# Editing a nanobody against a metal-sulfur cluster assembly factor

The target is a metal-sulfur cluster assembly factor: MSTLSLPSEAEVREALKTVYDPEIGINIVDLGLIYDVEVQEAGLVDINMTLTTPGCPLSHVIGEQVREALEGMPGITDVKLNLVWTPSWNPTMMSEDAKMELGMDQY

The starting nanobody, numbered sequentially along its chain: QVQLQESGGGLVQPGGSLRLSCAASGTVSRHGQMGWYRQAPGKERELVASILLGIYTEYAESVEGRFTISRDNVKNTLYLQMNSLKPEDTAMYYCRDNRHNSWGQGTQVTVSS

A model of the two together, with the target as the first chain:
Amino acid sequence: MSTLSLPSEAEVREALKTVYDPEIGINIVDLGLIYDVEVQEAGLVDINMTLTTPGCPLSHVIGEQVREALEGMPGITDVKLNLVWTPSWNPTMMSEDAKMELGMDQY
Amino acid sequence: QVQLQESGGGLVQPGGSLRLSCAASGTVSRHGQMGWYRQAPGKERELVASILLGIYTEYAESVEGRFTISRDNVKNTLYLQMNSLKPEDTAMYYCRDNRHNSWGQGTQVTVSS
Repeated sequence: MSTLSLPSEAEVREALKTVYDPEIGINIVDLGLIYDVEVQEAGLVDINMTLTTPGCPLSHVIGEQVREALEGMPGITDVKLNLVWTPSWNPTMMSEDAKMELGMDQY
Repeated sequence: QVQLQESGGGLVQPGGSLRLSCAASGTVSRHGQMGWYRQAPGKERELVASILLGIYTEYAESVEGRFTISRDNVKNTLYLQMNSLKPEDTAMYYCRDNRHNSWGQGTQVTVSS
């Protein structure tokens, strides 16, 4: 039996910073693509996330990387990844670091 | 390094239209912010319009509704469609790739009767 020490939602979000959008080159957390994270008692992590462009062919690759990043964490037994389109993503959802990387803070 | 070349400026009467082009070459990033800036004599350079990820646009209040920024990802060219031009739009117009902090040389727009 695995240890029942479950990661916090914050620890899950931190682990997800290792997953990058391969076209933009910025991690999916700093891009604001993670809308909701719920860690359930049985070790199921339920994630609502989006993409910057609906129908992106890379959704499969990103999803696989999300699962890989989380399934190695102690206590996690499964990852449920929900791709959602409401609310629609927009640039204000990015972290300040991501906005700076894309040049948005420059006058 | 990104290299930017503006074109399409000129002399036009009030109420007229111009389309500016900015051809980009080199290590162009389609995902970083790009924009059009302008500088009139004796004034500070100001943002006119910006576009992020090729689709998210913002405009200065003074040009909203009259100007349209767009990008052709196949040609790596940034456009500014300028309609209902006013004498106050007279300026040197510059293209910028914000991610690389790269500027073009500018193209002059003069709106005069």

All structures and binding effects here are computed predictions, not experimental measurements.

## 1. What does S to Y at position 29 do?

The binder's S29, in CDR1, has no lasting target contact. The edit is predicted to improve binding and becomes the running best. Y29 makes no lasting contact either, so the effect may be indirect: the binder's R30 and R99 gain hydrogen bonds to the backbone of target P22 and I24, respectively, while H31 loses its bond to target E23.

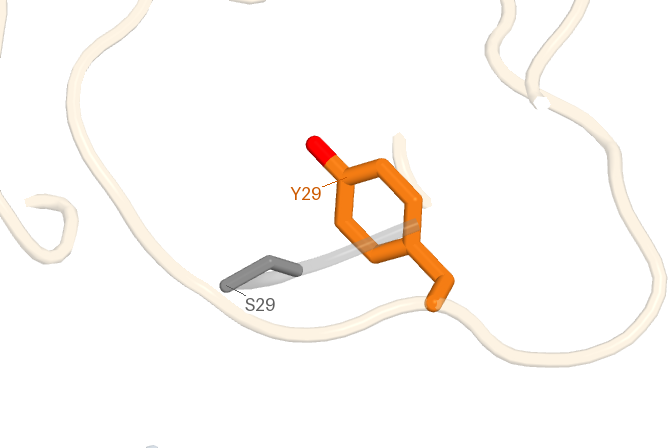
S to Y at position 29, with the old side chain gray and the new one orange; target residues, blue in close-ups, are too distant to appear. These views use one predicted model apiece and draw its polar contacts as dashes; a bond that most other predictions lack is treated as absent in the text.

## 2. What about G to A at position 32 and Q to A at position 33?

In CDR1, G32 grazes target L102, while Q33 bonds backbone to backbone with L102 and rests against target M104. This variant is far less likely to bind, by the model, and is dropped. It cannot be placed reliably, perhaps because alanine covers little of M104 or because the loop needs glycine's flexibility.

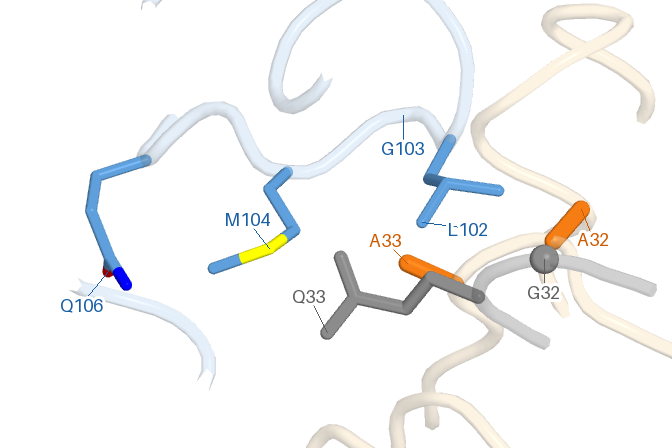
Alanines at positions 32 and 33, near target L102, G103 and M104.

## 3. How do R to D at position 30 and G to V at position 32 fare?

R30 hydrogen-bonds to the backbone of target P22, and G32 brushes target L102. The pair is predicted to impair binding severely and is discarded. No dependable complex emerges. An aspartate near the target's acidic E23 could be repelled, though the valine may contribute.

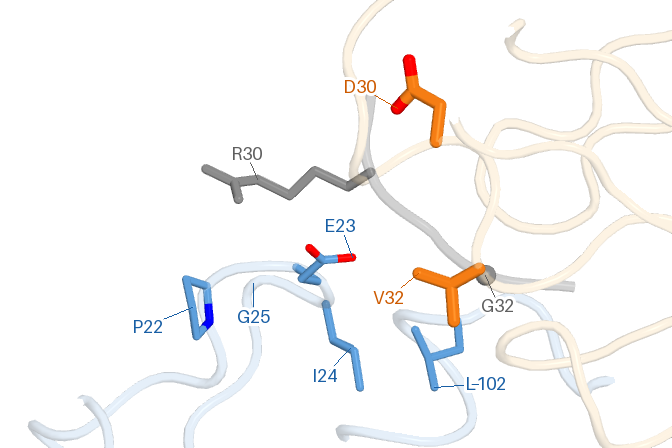
R to D at 30 and G to V at 32, near target P22, E23 and L102.

## 4. What follows from R to W at position 96 and R to E at position 99?

In CDR3, R96 skims target Q106 and Y107. R99 forms a salt bridge with target E101, leans on L102 and bonds to the backbone of I24. The result is a much poorer predicted binder, with no trustworthy placement, and the running best stands. Glutamate facing E101 plausibly turns attraction into repulsion, and the bulky tryptophan may also interfere.

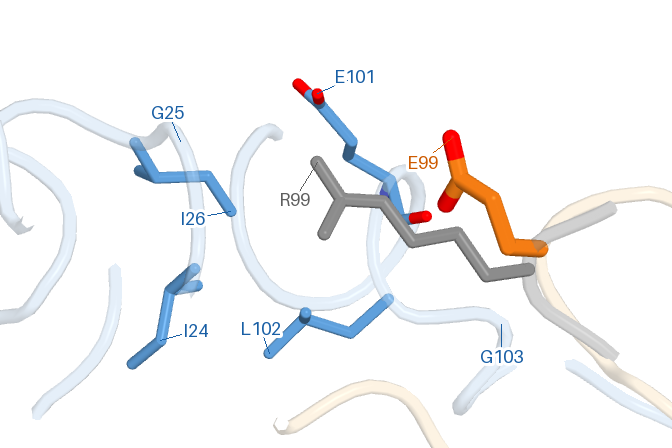
R to E at 99, overlaid on the earlier pose near target I24, E101 and L102.

## 5. What do I to R at position 55 and Y to F at position 56 bring?

In CDR2, I55 lies against target T53, and Y56 against target W89 and P91. These edits are expected to enhance affinity, and both are kept. R55 hydrogen-bonds to the backbone of target T52, while F56 retains the ring contacts. A hydrogen-bond donor may suit the polar threonine loop, and the tyrosine hydroxyl seems dispensable.

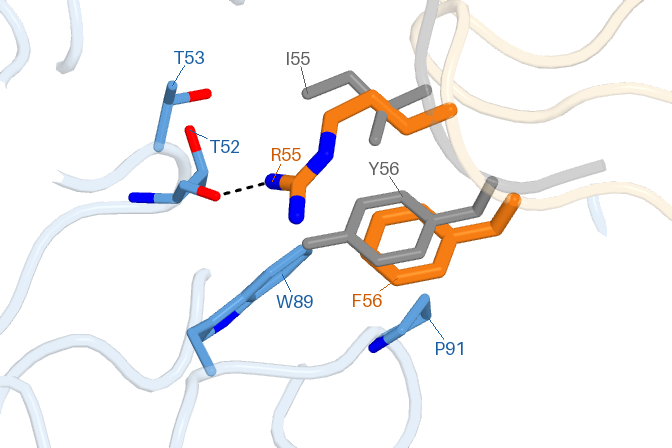
I to R at 55 and Y to F at 56, with target T52, T53, W89 and P91.

## 6. What about L to I at position 52, L to Y at position 53 and R to K at position 99?

L52 nestles against target P91, L102 and M104, L53 meets target I24 and W89, and R99 bridges to target E101. The trio is predicted to weaken binding greatly and is set aside. The model finds no convincing arrangement. Hydrophobicity and charge are broadly preserved, so side-chain shape may matter at one or more of these sites.

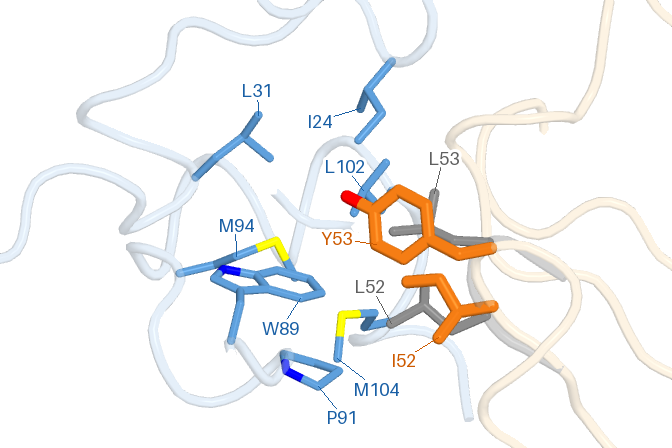
L to I at 52 and L to Y at 53, overlaid on the earlier pose near target I24, W89, P91 and M104.

## 7. How do L to T at position 52 and R to E at position 55 play out?

L52 occupies the target's nonpolar patch around P91 and M104, and R55 bonds to target T52. Affinity is expected to fall sharply, so neither edit stays. The binder's position is unresolved. Threonine offers less nonpolar surface, and glutamate cannot donate a hydrogen bond as arginine does; either could matter.

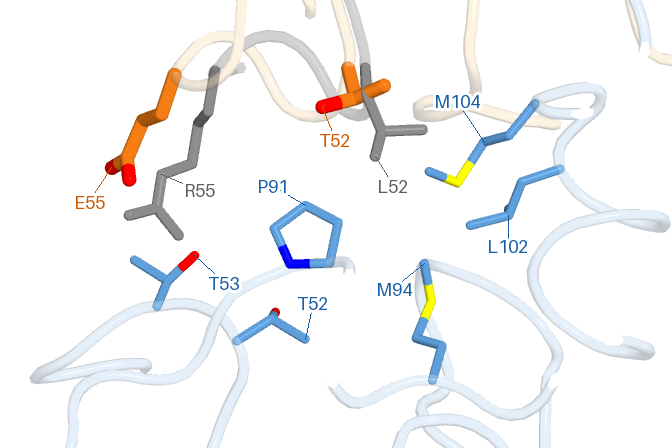
L to T at 52 and R to E at 55, overlaid on the earlier pose near target T52, P91 and M104.

## 8. What happens with E to L at position 58 and R to L at position 96?

E58, in CDR2, has no stable contact, while R96 hydrogen-bonds to target Q106. This is a poorer predicted binder and is not kept. Neither leucine engages the target, and the pose shifts: Y29 gains contacts with target I24 and L102 as R99 loses its own. Losing R96's polar link may loosen the fit.

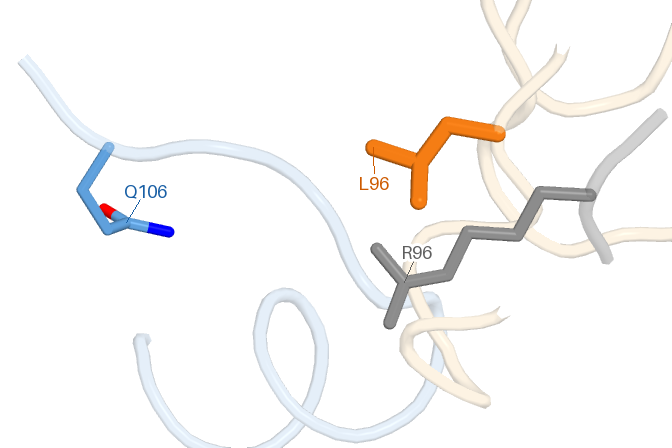
R to L at 96, near target Q106.

## 9. What does H to F at position 31 do?

H31, in CDR1, only lightly meets target E23 and L102. Predicted binding is essentially unchanged, and the running best stays. F31 makes the same glancing contacts, which suggests that the ring's polarity matters little in this setting.

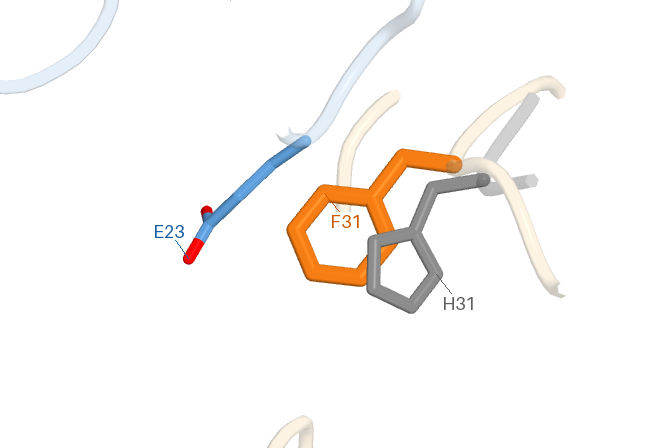
H to F at 31, beside target E23.

## 10. What about G to D at position 32 and L to I at position 52?

G32 sits at the edge of target L102, and L52 touches target P91, L102 and M104. By the model, the variant is much less likely to bind, and it is dropped without a reliable structure. Aspartate brings negative charge near target E101, while isoleucine branches closer to the backbone than leucine and may fit poorly.

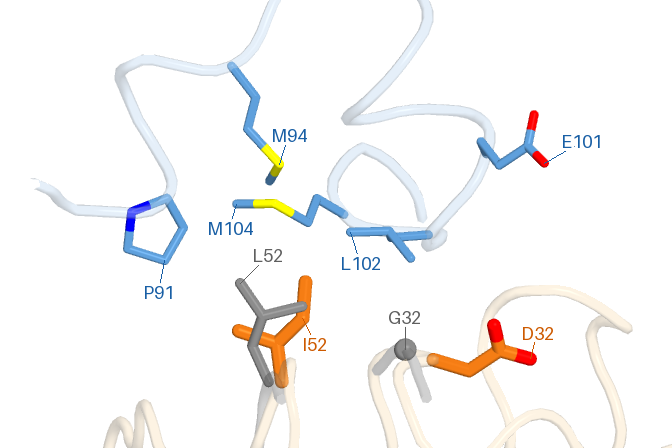
G to D at 32 and L to I at 52, near target P91, E101, L102 and M104.

## 11. What comes of L to A at position 52 and E to R at position 58?

L52 covers the target's hydrophobic patch, whereas E58 has no regular partner. The edits are predicted to impair binding heavily and are abandoned. Placement is again uncertain. Alanine would leave much of the patch uncovered, although the charge reversal cannot be excluded as a cause.

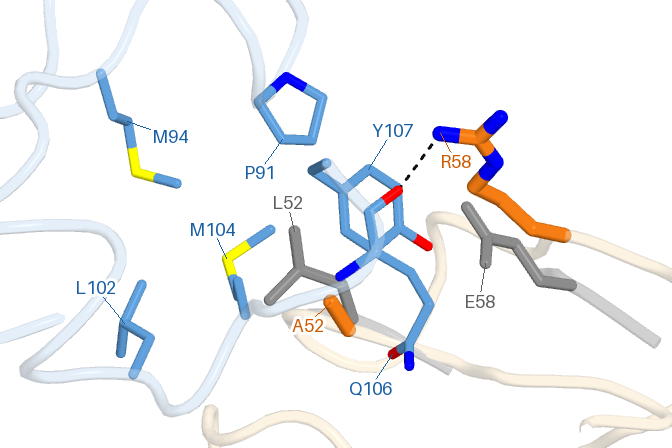
L to A at 52 and E to R at 58, near target P91, M104 and Y107.

## 12. How do Q to T at position 33 and R to Y at position 99 fare?

Q33 contacts target L102 and M104, and R99 engages target I24, E101 and L102. A far poorer predicted binder results, leaving the running best in place. T33 keeps the backbone bond to L102 but trades M104 for G103. Y99 touches E101 without a salt bridge. The missing charge pair and the lost M104 contact are both plausible causes.

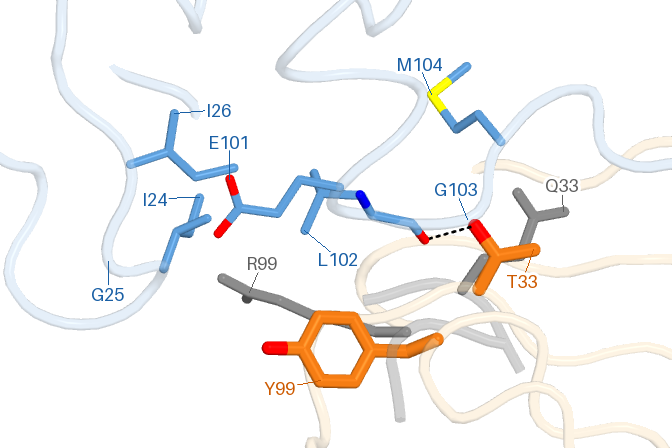
Q to T at 33 and R to Y at 99, with target E101, L102, G103 and M104.

## 13. What do G to V at position 32 and Q to Y at position 33 do together?

G32 is barely within reach of target L102, whose backbone bonds to Q33. Predicted affinity stays about level, and the pair is not adopted. Y33 lies against target G103 and M104, and R99 takes over the backbone pairing with L102. R96 and N98 lose hydrogen bonds, so gains and losses may cancel.

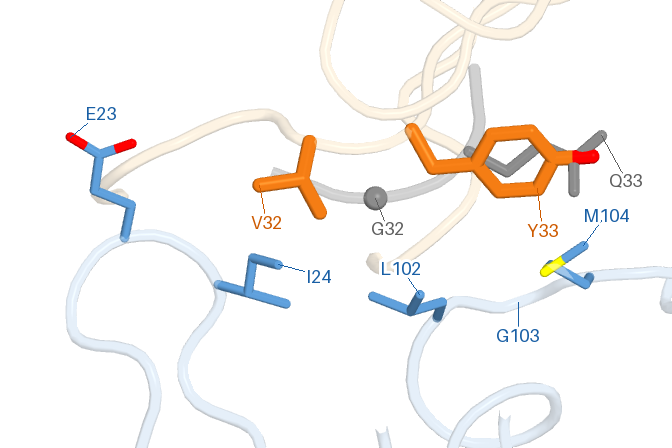
G to V at 32 and Q to Y at 33, near target I24, L102, G103 and M104.

## 14. What does G to V at position 32 do alone?

G32 offers just its faint contact with target L102. The edit is predicted to weaken binding and is discarded. V32 only skims target E101 and L102, while R96 loses its bond to target Q106 and R99 its bond to I24. Valine may disturb the neighboring loop, a cost that Y33 apparently offsets in round 13.

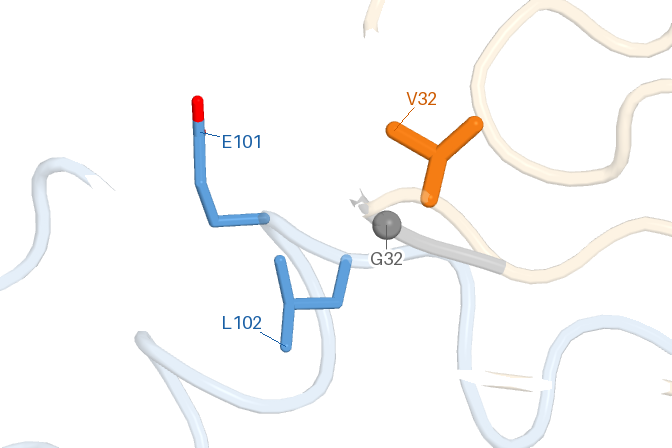
G to V at 32, near target E101 and L102.

## 15. What about H to F at position 31, Q to Y at position 33 and N to G at position 98?

H31 grazes target E23, Q33 meets target L102 and M104, and N98, in CDR3, bonds to the backbone of target G103. The combination is more likely to bind, by the model, and becomes the running best. F31 pairs with E23's backbone and touches I24, Y33 spans L102 through M104, and Y29 settles against target I24 and G25. G98 gives up the hydrogen bond but may make room for Y33. The individual contributions are unresolved.

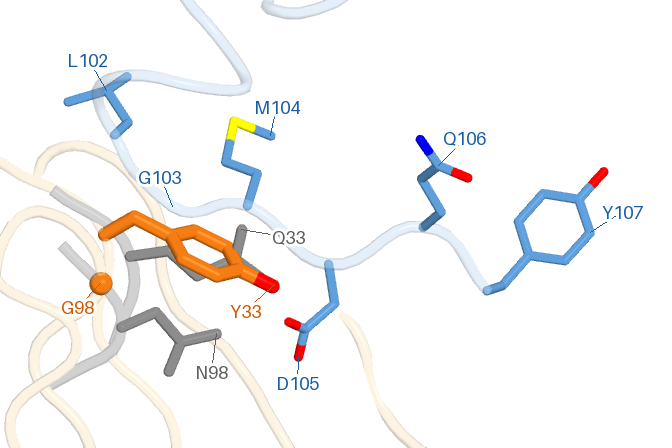
Q to Y at 33 and N to G at 98, with target L102, G103 and M104.

## 16. What follows from L to R at position 53, R to L at position 96 and G to D at position 98?

L53 rests against target I24, T52 and W89. R96 now bonds to the backbone of target G103, which G98 brushes. These edits are expected to reduce affinity greatly and are dropped. No credible complex forms in the model. Possible causes include a charge on a largely nonpolar surface, a lost hydrogen bond and crowding near G103.

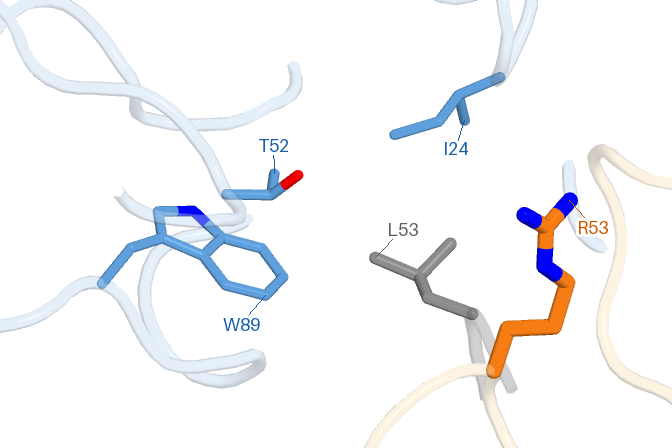
L to R at 53, overlaid on the earlier pose near target I24, T52 and W89.

## 17. What do Y to W at position 33 and H to S at position 100 bring?

Y33 covers target L102, G103 and M104, while H100, in CDR3, has no persistent contact. The pair is predicted to strengthen binding and is carried forward. W33 lies against target M104 and D105, and the binder's L47 and S50 engage target Y107. S100 stays out of contact. The larger ring may help seat the target's tail, though it is not tested alone.

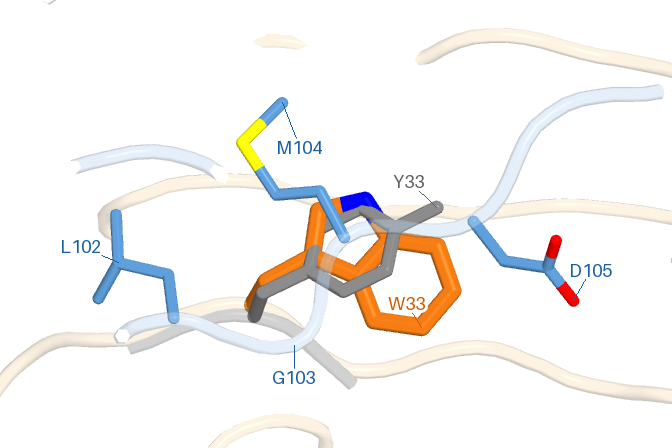
Y to W at 33, with target L102 through D105.

## 18. How do W to L at position 33 and R to Y at position 55 play out?

W33 contacts target M104 and D105, and R55 hydrogen-bonds to target T52 and T53. The variant is a much poorer predicted binder and is not kept. Y55 preserves those bonds. L33 retains M104 and bonds to L102 but loses D105, while Y29 and R30 lose contacts with target E23. This suggests, without proving it, that removing the large ring is the main cost.

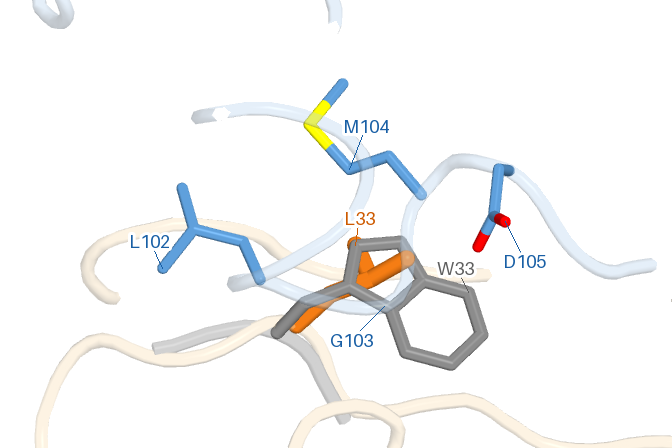
W to L at 33, near target L102, M104 and D105.

## 19. What about R to M at position 30, Y to A at position 59 and R to L at position 96?

R30 now forms a salt bridge and a backbone bond with target E23. Y59, in CDR2, bonds through its backbone to target Y107, and R96 bonds to target G103. Binding is predicted to weaken greatly, so the running best holds. M30 touches target I24, L96 touches Y107, and A59 loses contact. The binder's Y37 also loses its bond to target D105. Nonpolar contacts apparently fail to replace the polar ones.

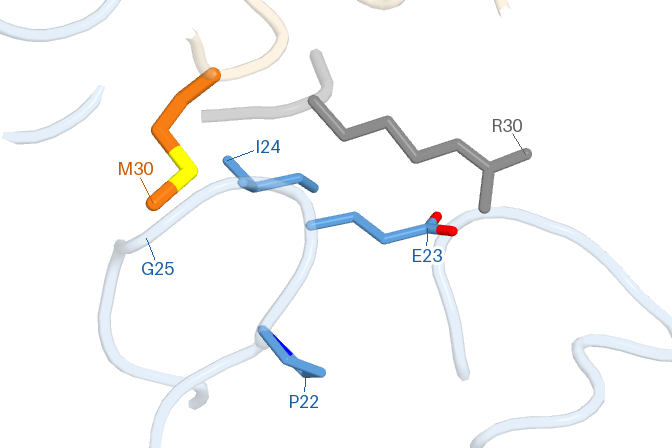
R to M at 30, with the old binder overlaid on the new pose near target E23 and I24.

## What does this target want from a binder?

The overall best comes from round 17 and is a far better predicted binder than the start, with a confidently modelled interface: QVQLQESGGGLVQPGGSLRLSCAASGTVYRFGWMGWYRQAPGKERELVASILLGRFTEYAESVEGRFTISRDNVKNTLYLQMNSLKPEDTAMYYCRDGRSNSWGQGTQVTVSS

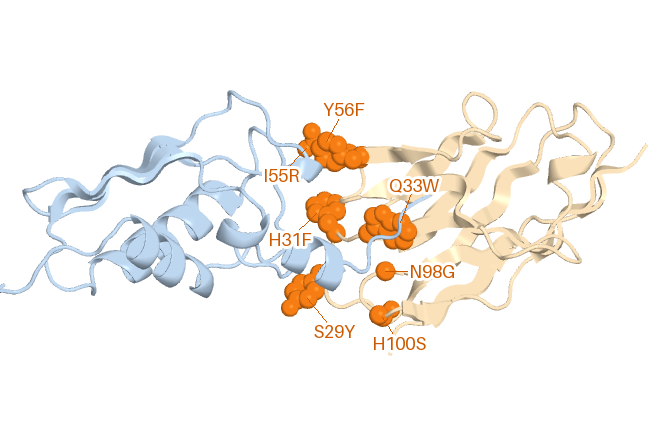
The final complex, with the target pale blue, the binder pale orange and side chains that differ from the start as orange spheres.

It carries the edits of rounds 1, 5, 15 and 17, giving Y29, F31, W33, R55, F56, G98 and S100. Most positions change only in combination, so the preferences below are inferences.

The predictions favor arginines at binder positions 30 and 99, opposite the target's acidic E23 and E101, and hydrogen-bond donors at 55 and 96, facing target T52, T53 and G103. They favor leucines at 52 and 53 and an aromatic ring at 56 against the nonpolar surface formed by target I24, W89, P91 and M104. Aromatic Y29 and F31 line the target's E23 loop. A large ring at 33 suits target M104 and D105, with the binder's Y37, L47, S50 and residues 58 to 60 holding the tail through Y107.

The predictions argue against replacing L52 or L53, removing arginine at 30, 96 or 99, and putting a small or aliphatic side chain at 33. They also favor keeping glycine at 32 and avoiding new acidic residues near this already acidic site.